# Shaping a nanobody against a DUF2500 protein

The target, a DUF2500 domain-containing protein from Bacillota: MRYLYLYSPRLTVDATIVAKRMDITHHHHANPGNAAHHSSSSTCYYVTFQVESGDRMELQVKGNEYGMLVEGDYGKLSFQGTRYLGFERQV

The starting nanobody: QVQLQESGGGLVQAGGSLRLSCAASAANLSSFLMGWYRQAPGKERAAAAAALGNTILYAADSVKGRFTISRDNAKNTVYLQMNSLKPEDTAVYYCAAIKFGGDNKEYWGQGTQVTVSS

Computed backbone of the complex, before any changes:
């Protein structure tokens, strides 16, 4: 079953951001004559949200969202299945 | 990998109760979003109830007050208590688990039939 999020409701919960991490994967392209000069990387950005019960959810976010999501921020987390939809910070 | 097996389905008269079980293997469910989904004849599969840990995050309007999701972490098992059953609750019920983090894995059980007669 591939599309759990299609069967899942869009949910909004109160949450605090408690951790952030990047997962950087280095791609070393096979080019033996020039090997050290041909590498690339891809980055996945993850944010961990803690809900009121103390349970935690780690969700992948986009890079342009990642910089605006700060540990300690409290607000409304919206998601659908495994898919991060947004976080609306509350003061 | 997580394997999910539902049980507890069957035939019940309207107004009756059933308790569905979803036994999980090979993983600790404490960090999973657990849900019960159902697919009635001719309908798309849809969420009935979901919880993260012991916190109920969702119950469909059609089942609110009647269905309760819970878990027993010692048995690695999630339950759906279904009360005041109606013929409209007739469906195949699926247990699903979402593991957050990394690649975000989604796991499904095989389904258990619930039939509510009038």
């Amino acid at each position: 079953m591939r599309y759990l999020y299609l069967y899942s409701p869009r949910l909004t919960v109160d949450a605090t951001i408690v951790a952030k991490r990047m997962d950087i994967t280095h791609h070393h392209h096979a080019n033996p004559g020039n090997a050290a000069h041909h590498s690339s990387s891809s980055t996945c950005y993850y944010v961990t949200f803690q809900v009121e019960s103390g349970d935690r959810m780690e969700l992948q976010v986009k890079g342009n969202e990642y910089g605006m999501l700060v540990e300690g921020d409290y607000g409304k987390l919206s998601f659908q299945g495994t898919r991060y939809l947004g976080f609306e910070r509350q003061v | 990998q997580v394997q999910l097996q539902e049980s507890g389905g069957g035939l019940v008269q309207a107004g009756g109760s059933l308790r569905l079980s979803c036994a999980a293997s090979a993983a600790n469910l404490s960090s999973f979003l657990m849900g019960w989904y159902r697919q009635a004849p001719g309908k798309e599969r849809a969420a009935a109830a979901a919880a993260l840990g012991n916190t109920i995050l969702y119950a469909a309007d059609s089942v609110k007050g009647r269905f309760t999701i819970s878990r027993d972490n010692a048995k690695n098992t999630v339950y759906l208590q279904m009360n005041s059953l109606k013929p409209e609750d007739t469906a195949v019920y699926y247990c699903a688990a979402i593991k957050f983090g990394g690649d975000n894995k989604e796991y499904w059980g095989q389904g258990t039939q619930v039939t509510v007669s009038s």

The site has a helical edge and a set of strands. The binder's framework covers target L4 and Y7, CDR2 lies along target P9, L11, V13, V51 and M57, and CDR3 pairs its backbone with target E58 while reaching toward T82. Numbering is sequential along each chain, with no antibody scheme.

All structures here are computed, and every binding verdict is a prediction from them, not a measurement.

## CDR2 and the flanking loops

Looking at the first candidate, S30W with L57R, the predicted verdict is unfavorable. Binder S30 only grazes target D55, while binder L57 rests against target V13. The variant has no reliable pose, but a charged arginine plausibly suits that greasy spot poorly.

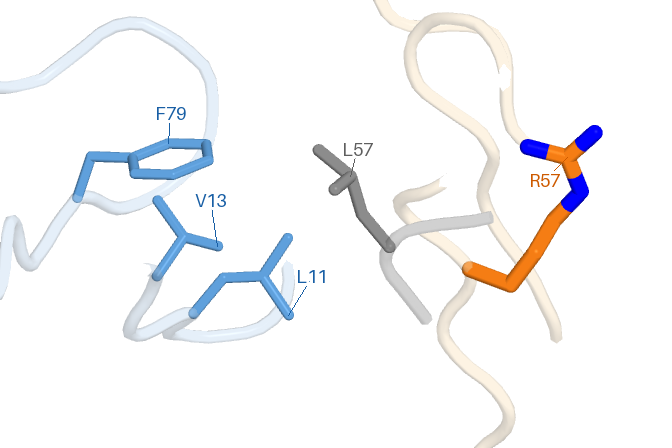
L57R near target L11, V13 and F79, with the old side chain gray, the new one orange and target residues blue. Each close-up shows one of several predicted models, with close polar atoms joined by dashes; the description keeps to bonds found in a majority of the models.

Swap in S30T and Y58E, and the nanobody ends up a weaker predicted binder. Again the pose is uncertain. Threonine is a modest change at the fringe, so the likelier problem is putting a carboxylate where the binder's ring covers nonpolar target P9 and L11.

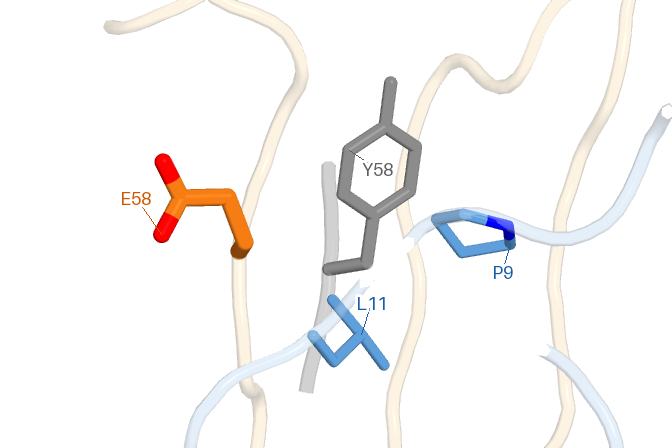
Y58E beside target P9 and L11.

G101S with N104A has a strongly favorable predicted effect. The backbone hydrogen bond to target E58 shifts from binder position 101 to F100, and A104 keeps the contact with target T82. Binder L33 and F100 both gain target F79, though L52 loses target D55. The loop seems to settle differently, and neither mutation can take sole credit. This is now the best design so far.

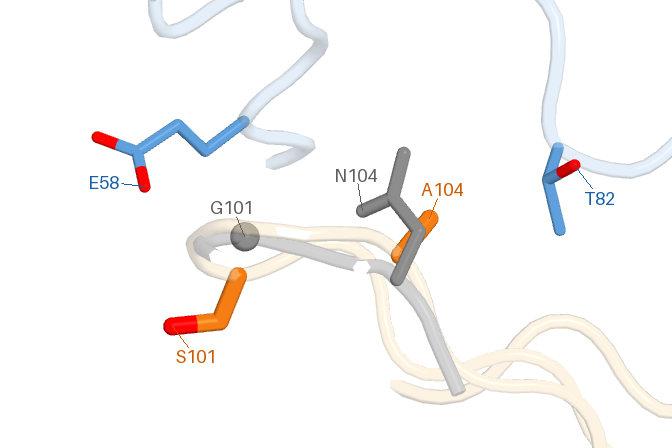
N104A and G101S with target E58 and T82.

With L52P and L57R, predicted binding suffers badly. The binder's leucines cover target V51 and M57, and L11 and V13, respectively. No trustworthy pose emerges, but proline may distort CDR2 while arginine brings charge to a hydrophobic patch.

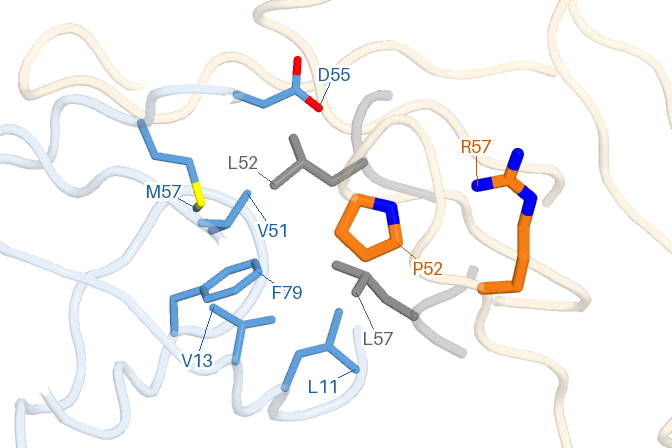
L52P and L57R, laid onto the earlier design's pose, near target L11, V13, V51 and M57.

For the L57I and A104G candidate, we'd expect much weaker binding than the best design so far. Isoleucine branches closer to the backbone than the leucine touching target L11 and V13, and glycine removes the methyl against target T82. The pose is too uncertain to show which matters.

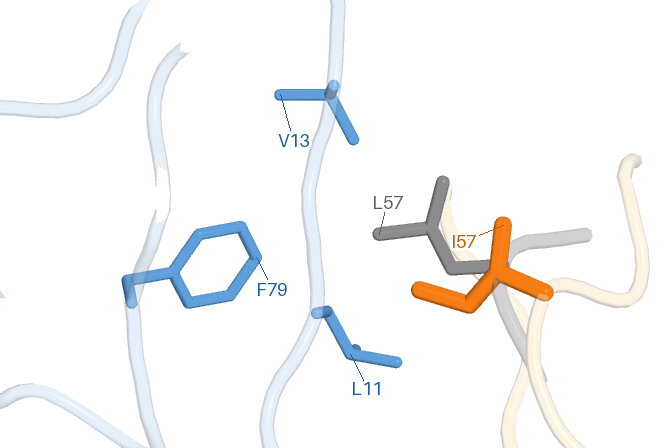
L57I near target L11, V13 and F79.

Looking at L33Y with Y58F, the modeled verdict is favorable. Binder Y33 still meets target F79, and F58 still covers target P9 and L11, a nonpolar surface that may have no use for a hydroxyl. Binder L52 regains target D55 while L57 loses target V13. These small shifts don't clearly explain the gain, but both mutations carry forward.

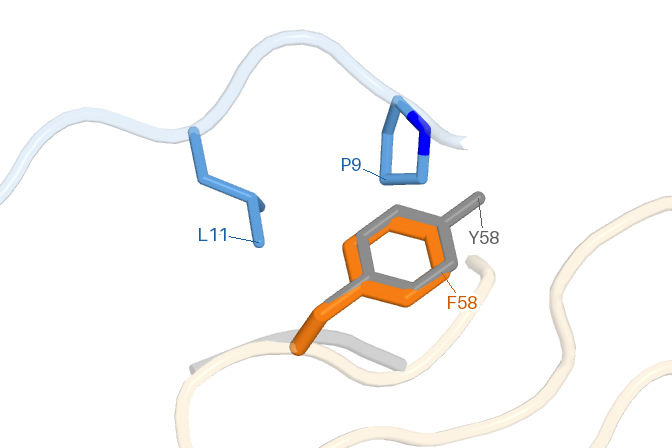
Y58F against target P9 and L11.

## CDR3 along the target's strands

Swap in N54E and F100L, and predicted binding is weaker. Binder position 54 goes from brushing target D55 to bonding with it through the backbone, though it now puts an acid near an acid. Binder L100 keeps target M57, T82 and the E58 backbone bond, but loses L59 and F79. Leucine seems too small to replace the ring.

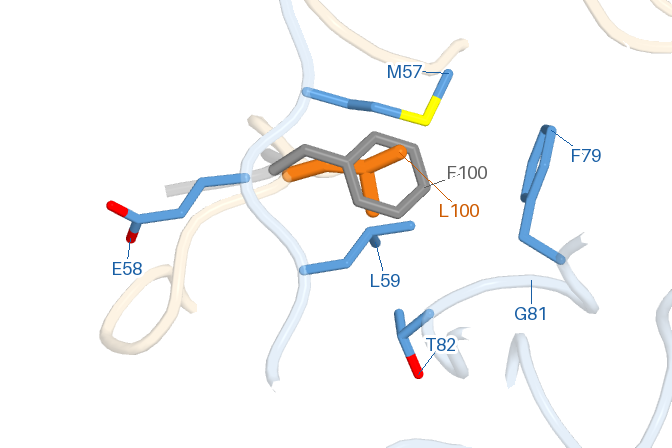
F100L among target M57, E58, L59, F79 and T82.

The computed effect of G102S with A104P is strongly unfavorable. Binder S102 leans on target Y46 and gives up glycine's backbone hydrogen bond to target E58. Binder P104 still touches target T82, but F100 also loses its E58 bond. Both mutations restrict the backbone, which may keep the loop from pairing with the strand.

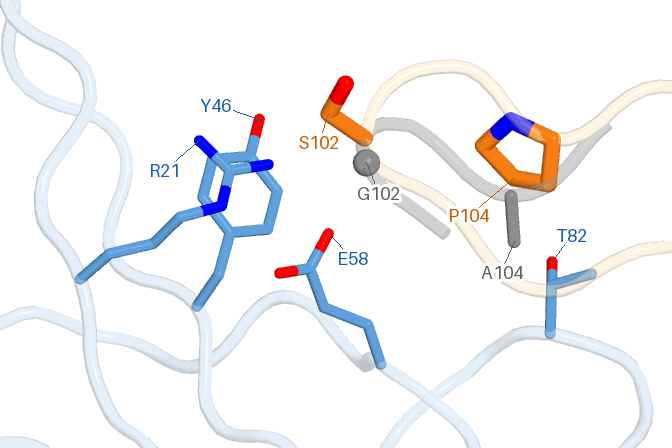
G102S and A104P with target R21, Y46, E58 and T82.

With F100Y and D103G, predicted binding improves. Binder Y100 keeps target M57, L59 and the E58 backbone bond, and trades F79 and T82 for a hydrogen bond to the backbone of target G81, presumably through its hydroxyl. Binder G103 gives up aspartate's hydrogen bond to target Y46, and Y33 leaves target F79. The new anchor and a more flexible loop may both help. The pair joins the best design so far.

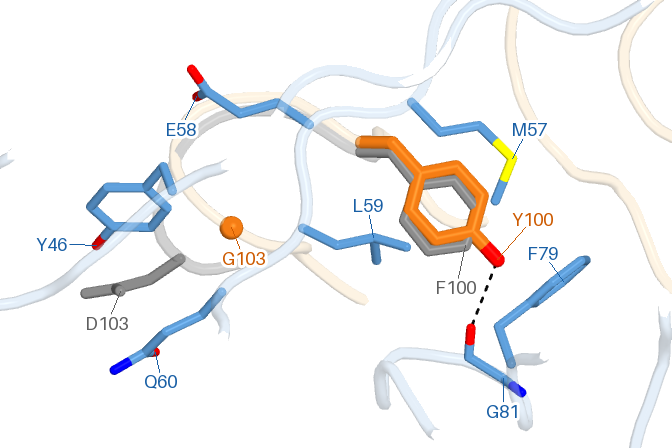
F100Y and D103G with target Y46, M57, E58, L59 and G81.

## The hydrophobic face under the loops

For the S31G and Y33L candidate, we'd expect weaker binding. Binder G31 makes a backbone hydrogen bond to target D55, which serine only skims. L33 reaches target F79, where tyrosine lightly touches S8 and P9. Binder L57 regains target V13, while Y37 loses its snug fit against target S8. The contacts don't readily explain the decline.

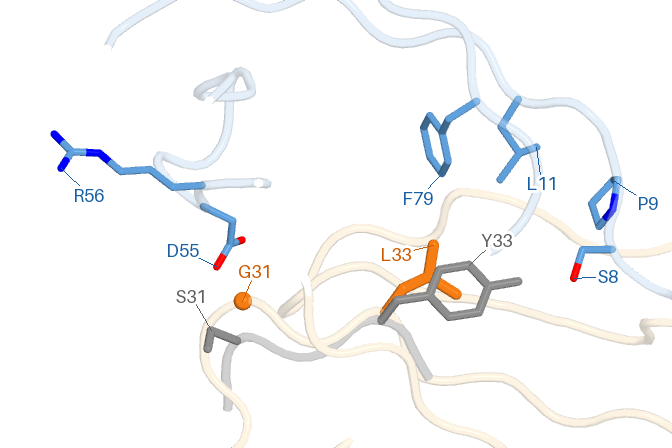
Y33L and S31G near target S8, P9, D55 and F79.

Looking at L52I with L57F, the predicted verdict is unfavorable. Binder I52 keeps target M57 and finds F79, but loses V51 and D55. F57 holds no steady contact where leucine sits on target L11. A new salt bridge from binder E44 to target R2 doesn't compensate, suggesting that shape matters here as well as hydrophobicity.

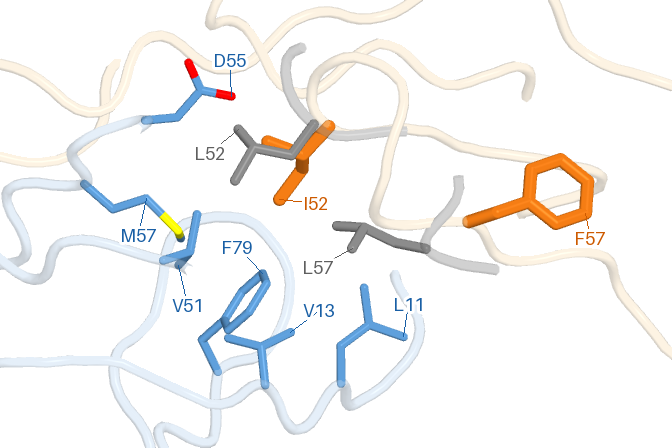
L52I and L57F near target L11, V51, D55, M57 and F79.

Swap in L52I and G102E, and the nanobody ends up a weaker predicted binder. Binder I52 again loses target V51 and D55, keeping only M57. Binder E102 preserves the backbone bond to target E58. The repeated loss points toward isoleucine's shape, although the added charge near E58 may also cost something.

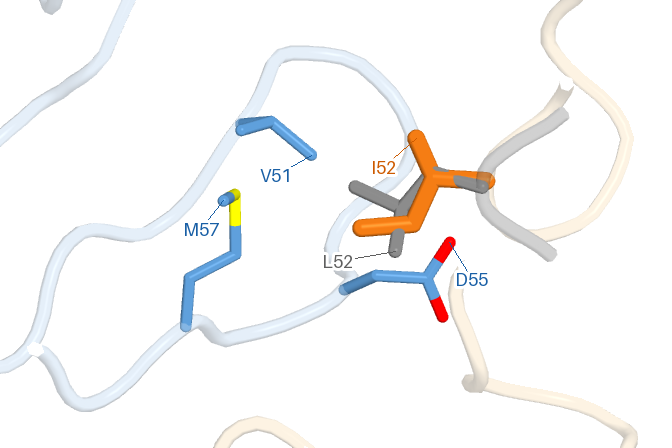
L52I with target V51, D55 and M57.

F58W with I98S has a strongly unfavorable predicted effect. Binder W58 still covers target P9 and L11. Binder I98, however, fills the space among target L4, G81 and T82, and serine hardly reaches L4 or T82. Binder A104 also loses target T82. An emptied hydrophobic niche is the likeliest cause.

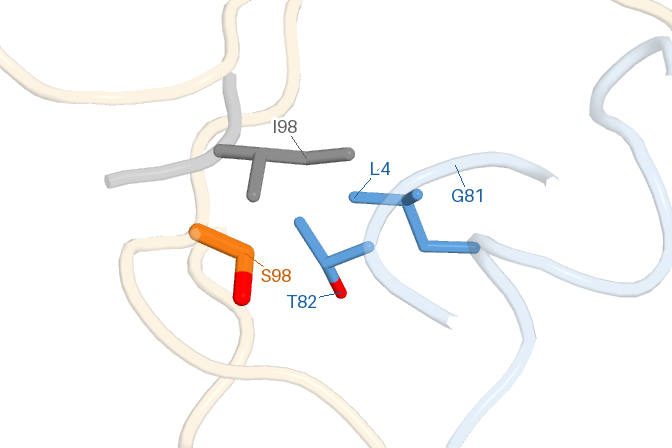
I98S with target L4, G81 and T82.

With T55N and Y100L, modeled binding suffers sharply. Binder position 55 stays peripheral, brushing target S53 and now V51 and D55. Binder L100 retains target M57 and the E58 backbone bond, but loses L59 and the hydrogen bond to G81. Leucine offers neither tyrosine's reach nor its hydroxyl.

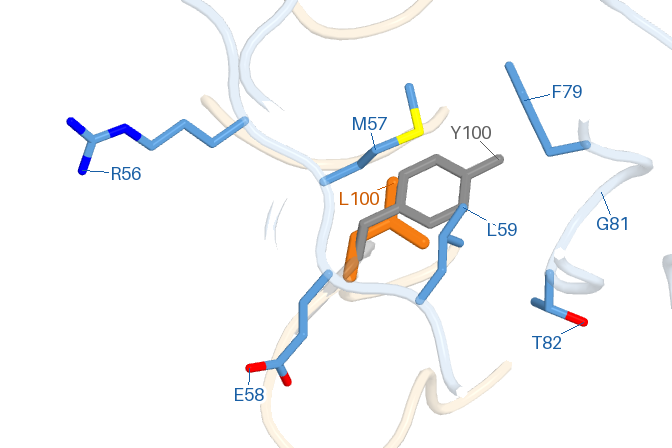
Y100L among target M57, E58, L59 and G81.

For the Y33F and G103D candidate, we'd expect weaker binding. Binder F33 settles against target L11 and F79, and D103 restores the hydrogen bond to target Y46. Meanwhile the framework loosens, with binder Y37 and A47 losing close contact with target S8 and P9. The local gains may come at the expense of overall seating.

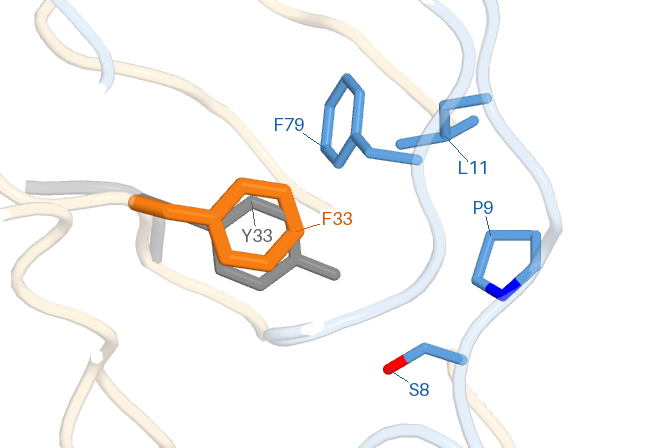
Y33F near target S8, P9, L11 and F79.

Looking at G53L with F58L, the predicted verdict is strongly unfavorable. Binder L53 presses on target D55, which glycine only grazes, and binder L52 loses that contact. Binder L58 keeps target L11 but drops P9. Losing a ring against proline and crowding an acid with a greasy group could both hurt.

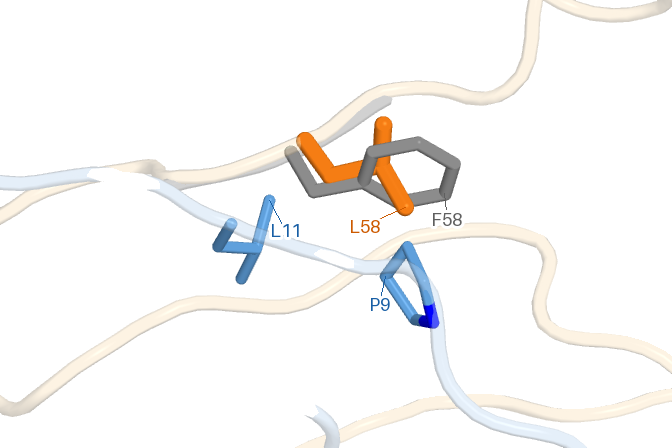
F58L beside target P9 and L11.

Swap in Y33E and G53S, and predicted binding is far weaker. Binder S53 gains a hydrogen bond to target D55, but L52 loses target V51. Binder E33 trades light contact with target S8 and P9 for light contact with F79. A carboxylate probably fits this nonpolar area poorly, and position 53 may need glycine's flexibility.

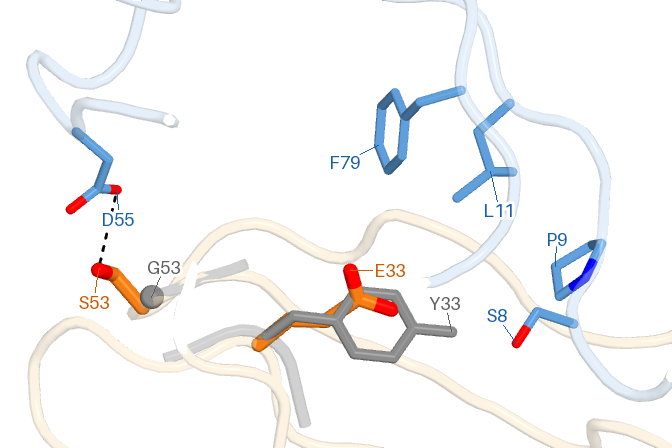
G53S and Y33E near target S8, P9, D55 and F79.

The computed effect of L52M with Y100L is unfavorable. Binder M52 preserves leucine's contacts with target V51, D55 and M57, while L100 again loses target L59 and G81. Binder Y33 moves against target L4, G81 and T82, and L57 leaves target L11. The missing tyrosine at 100 is the more likely culprit.

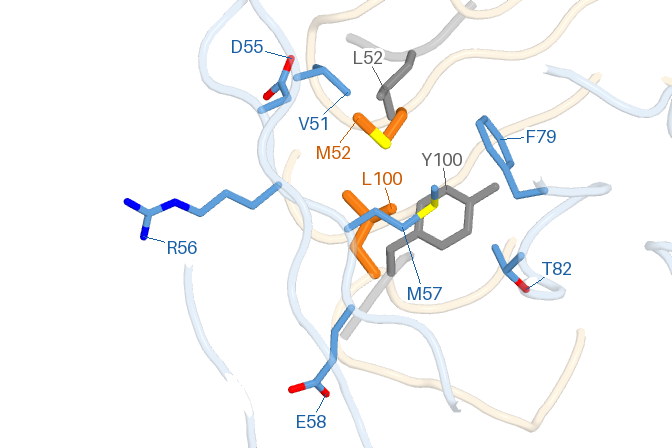
Y100L and L52M with target V51, D55, M57 and E58.

## What this surface asks of a binder

The best design overall is the ninth candidate, which carries L33Y, Y58F, F100Y, G101S, D103G and N104A. It has a confidently modeled interface and is predicted to bind far better than the start.

Its sequence: QVQLQESGGGLVQAGGSLRLSCAASAANLSSFYMGWYRQAPGKERAAAAAALGNTILFAADSVKGRFTISRDNAKNTVYLQMNSLKPEDTAVYYCAAIKYSGGAKEYWGQGTQVTVSS

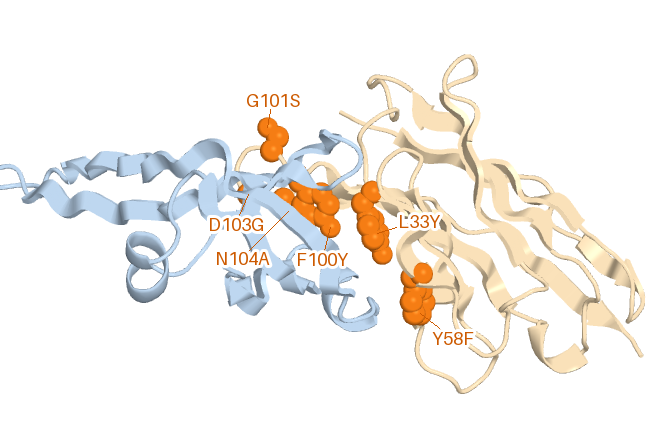
The whole final complex, with the target pale blue, the binder pale orange and side chains that differ from the start as orange spheres.

Every candidate changes two positions, so preferences at single positions are inferences. The predictions favor an aromatic at binder position 100, especially a tyrosine that spans target M57 and L59 and bonds to G81. They favor isoleucine at 98 against target L4, and a CDR3 with small residues at 101 to 104 that keeps its backbone bonds to target E58.

In CDR2, they favor leucine at 52 over target V51 and M57, glycine at 53, leucine at 57 on target L11, and phenylalanine at 58 across target P9 and L11. Tyrosine is favored at binder position 33, though its contacts don't show why. Framework Y37, R45, A47 and W108, along with CDR3's E106, hold the target's helical edge and are never varied.

The predictions disfavor charge at binder positions 33, 57 and 58, proline at 52 or 104, and smaller side chains at 58, 98 or 100. An extra hydrogen bond or salt bridge at the rim does not appear to pay for a poorer fit at the center.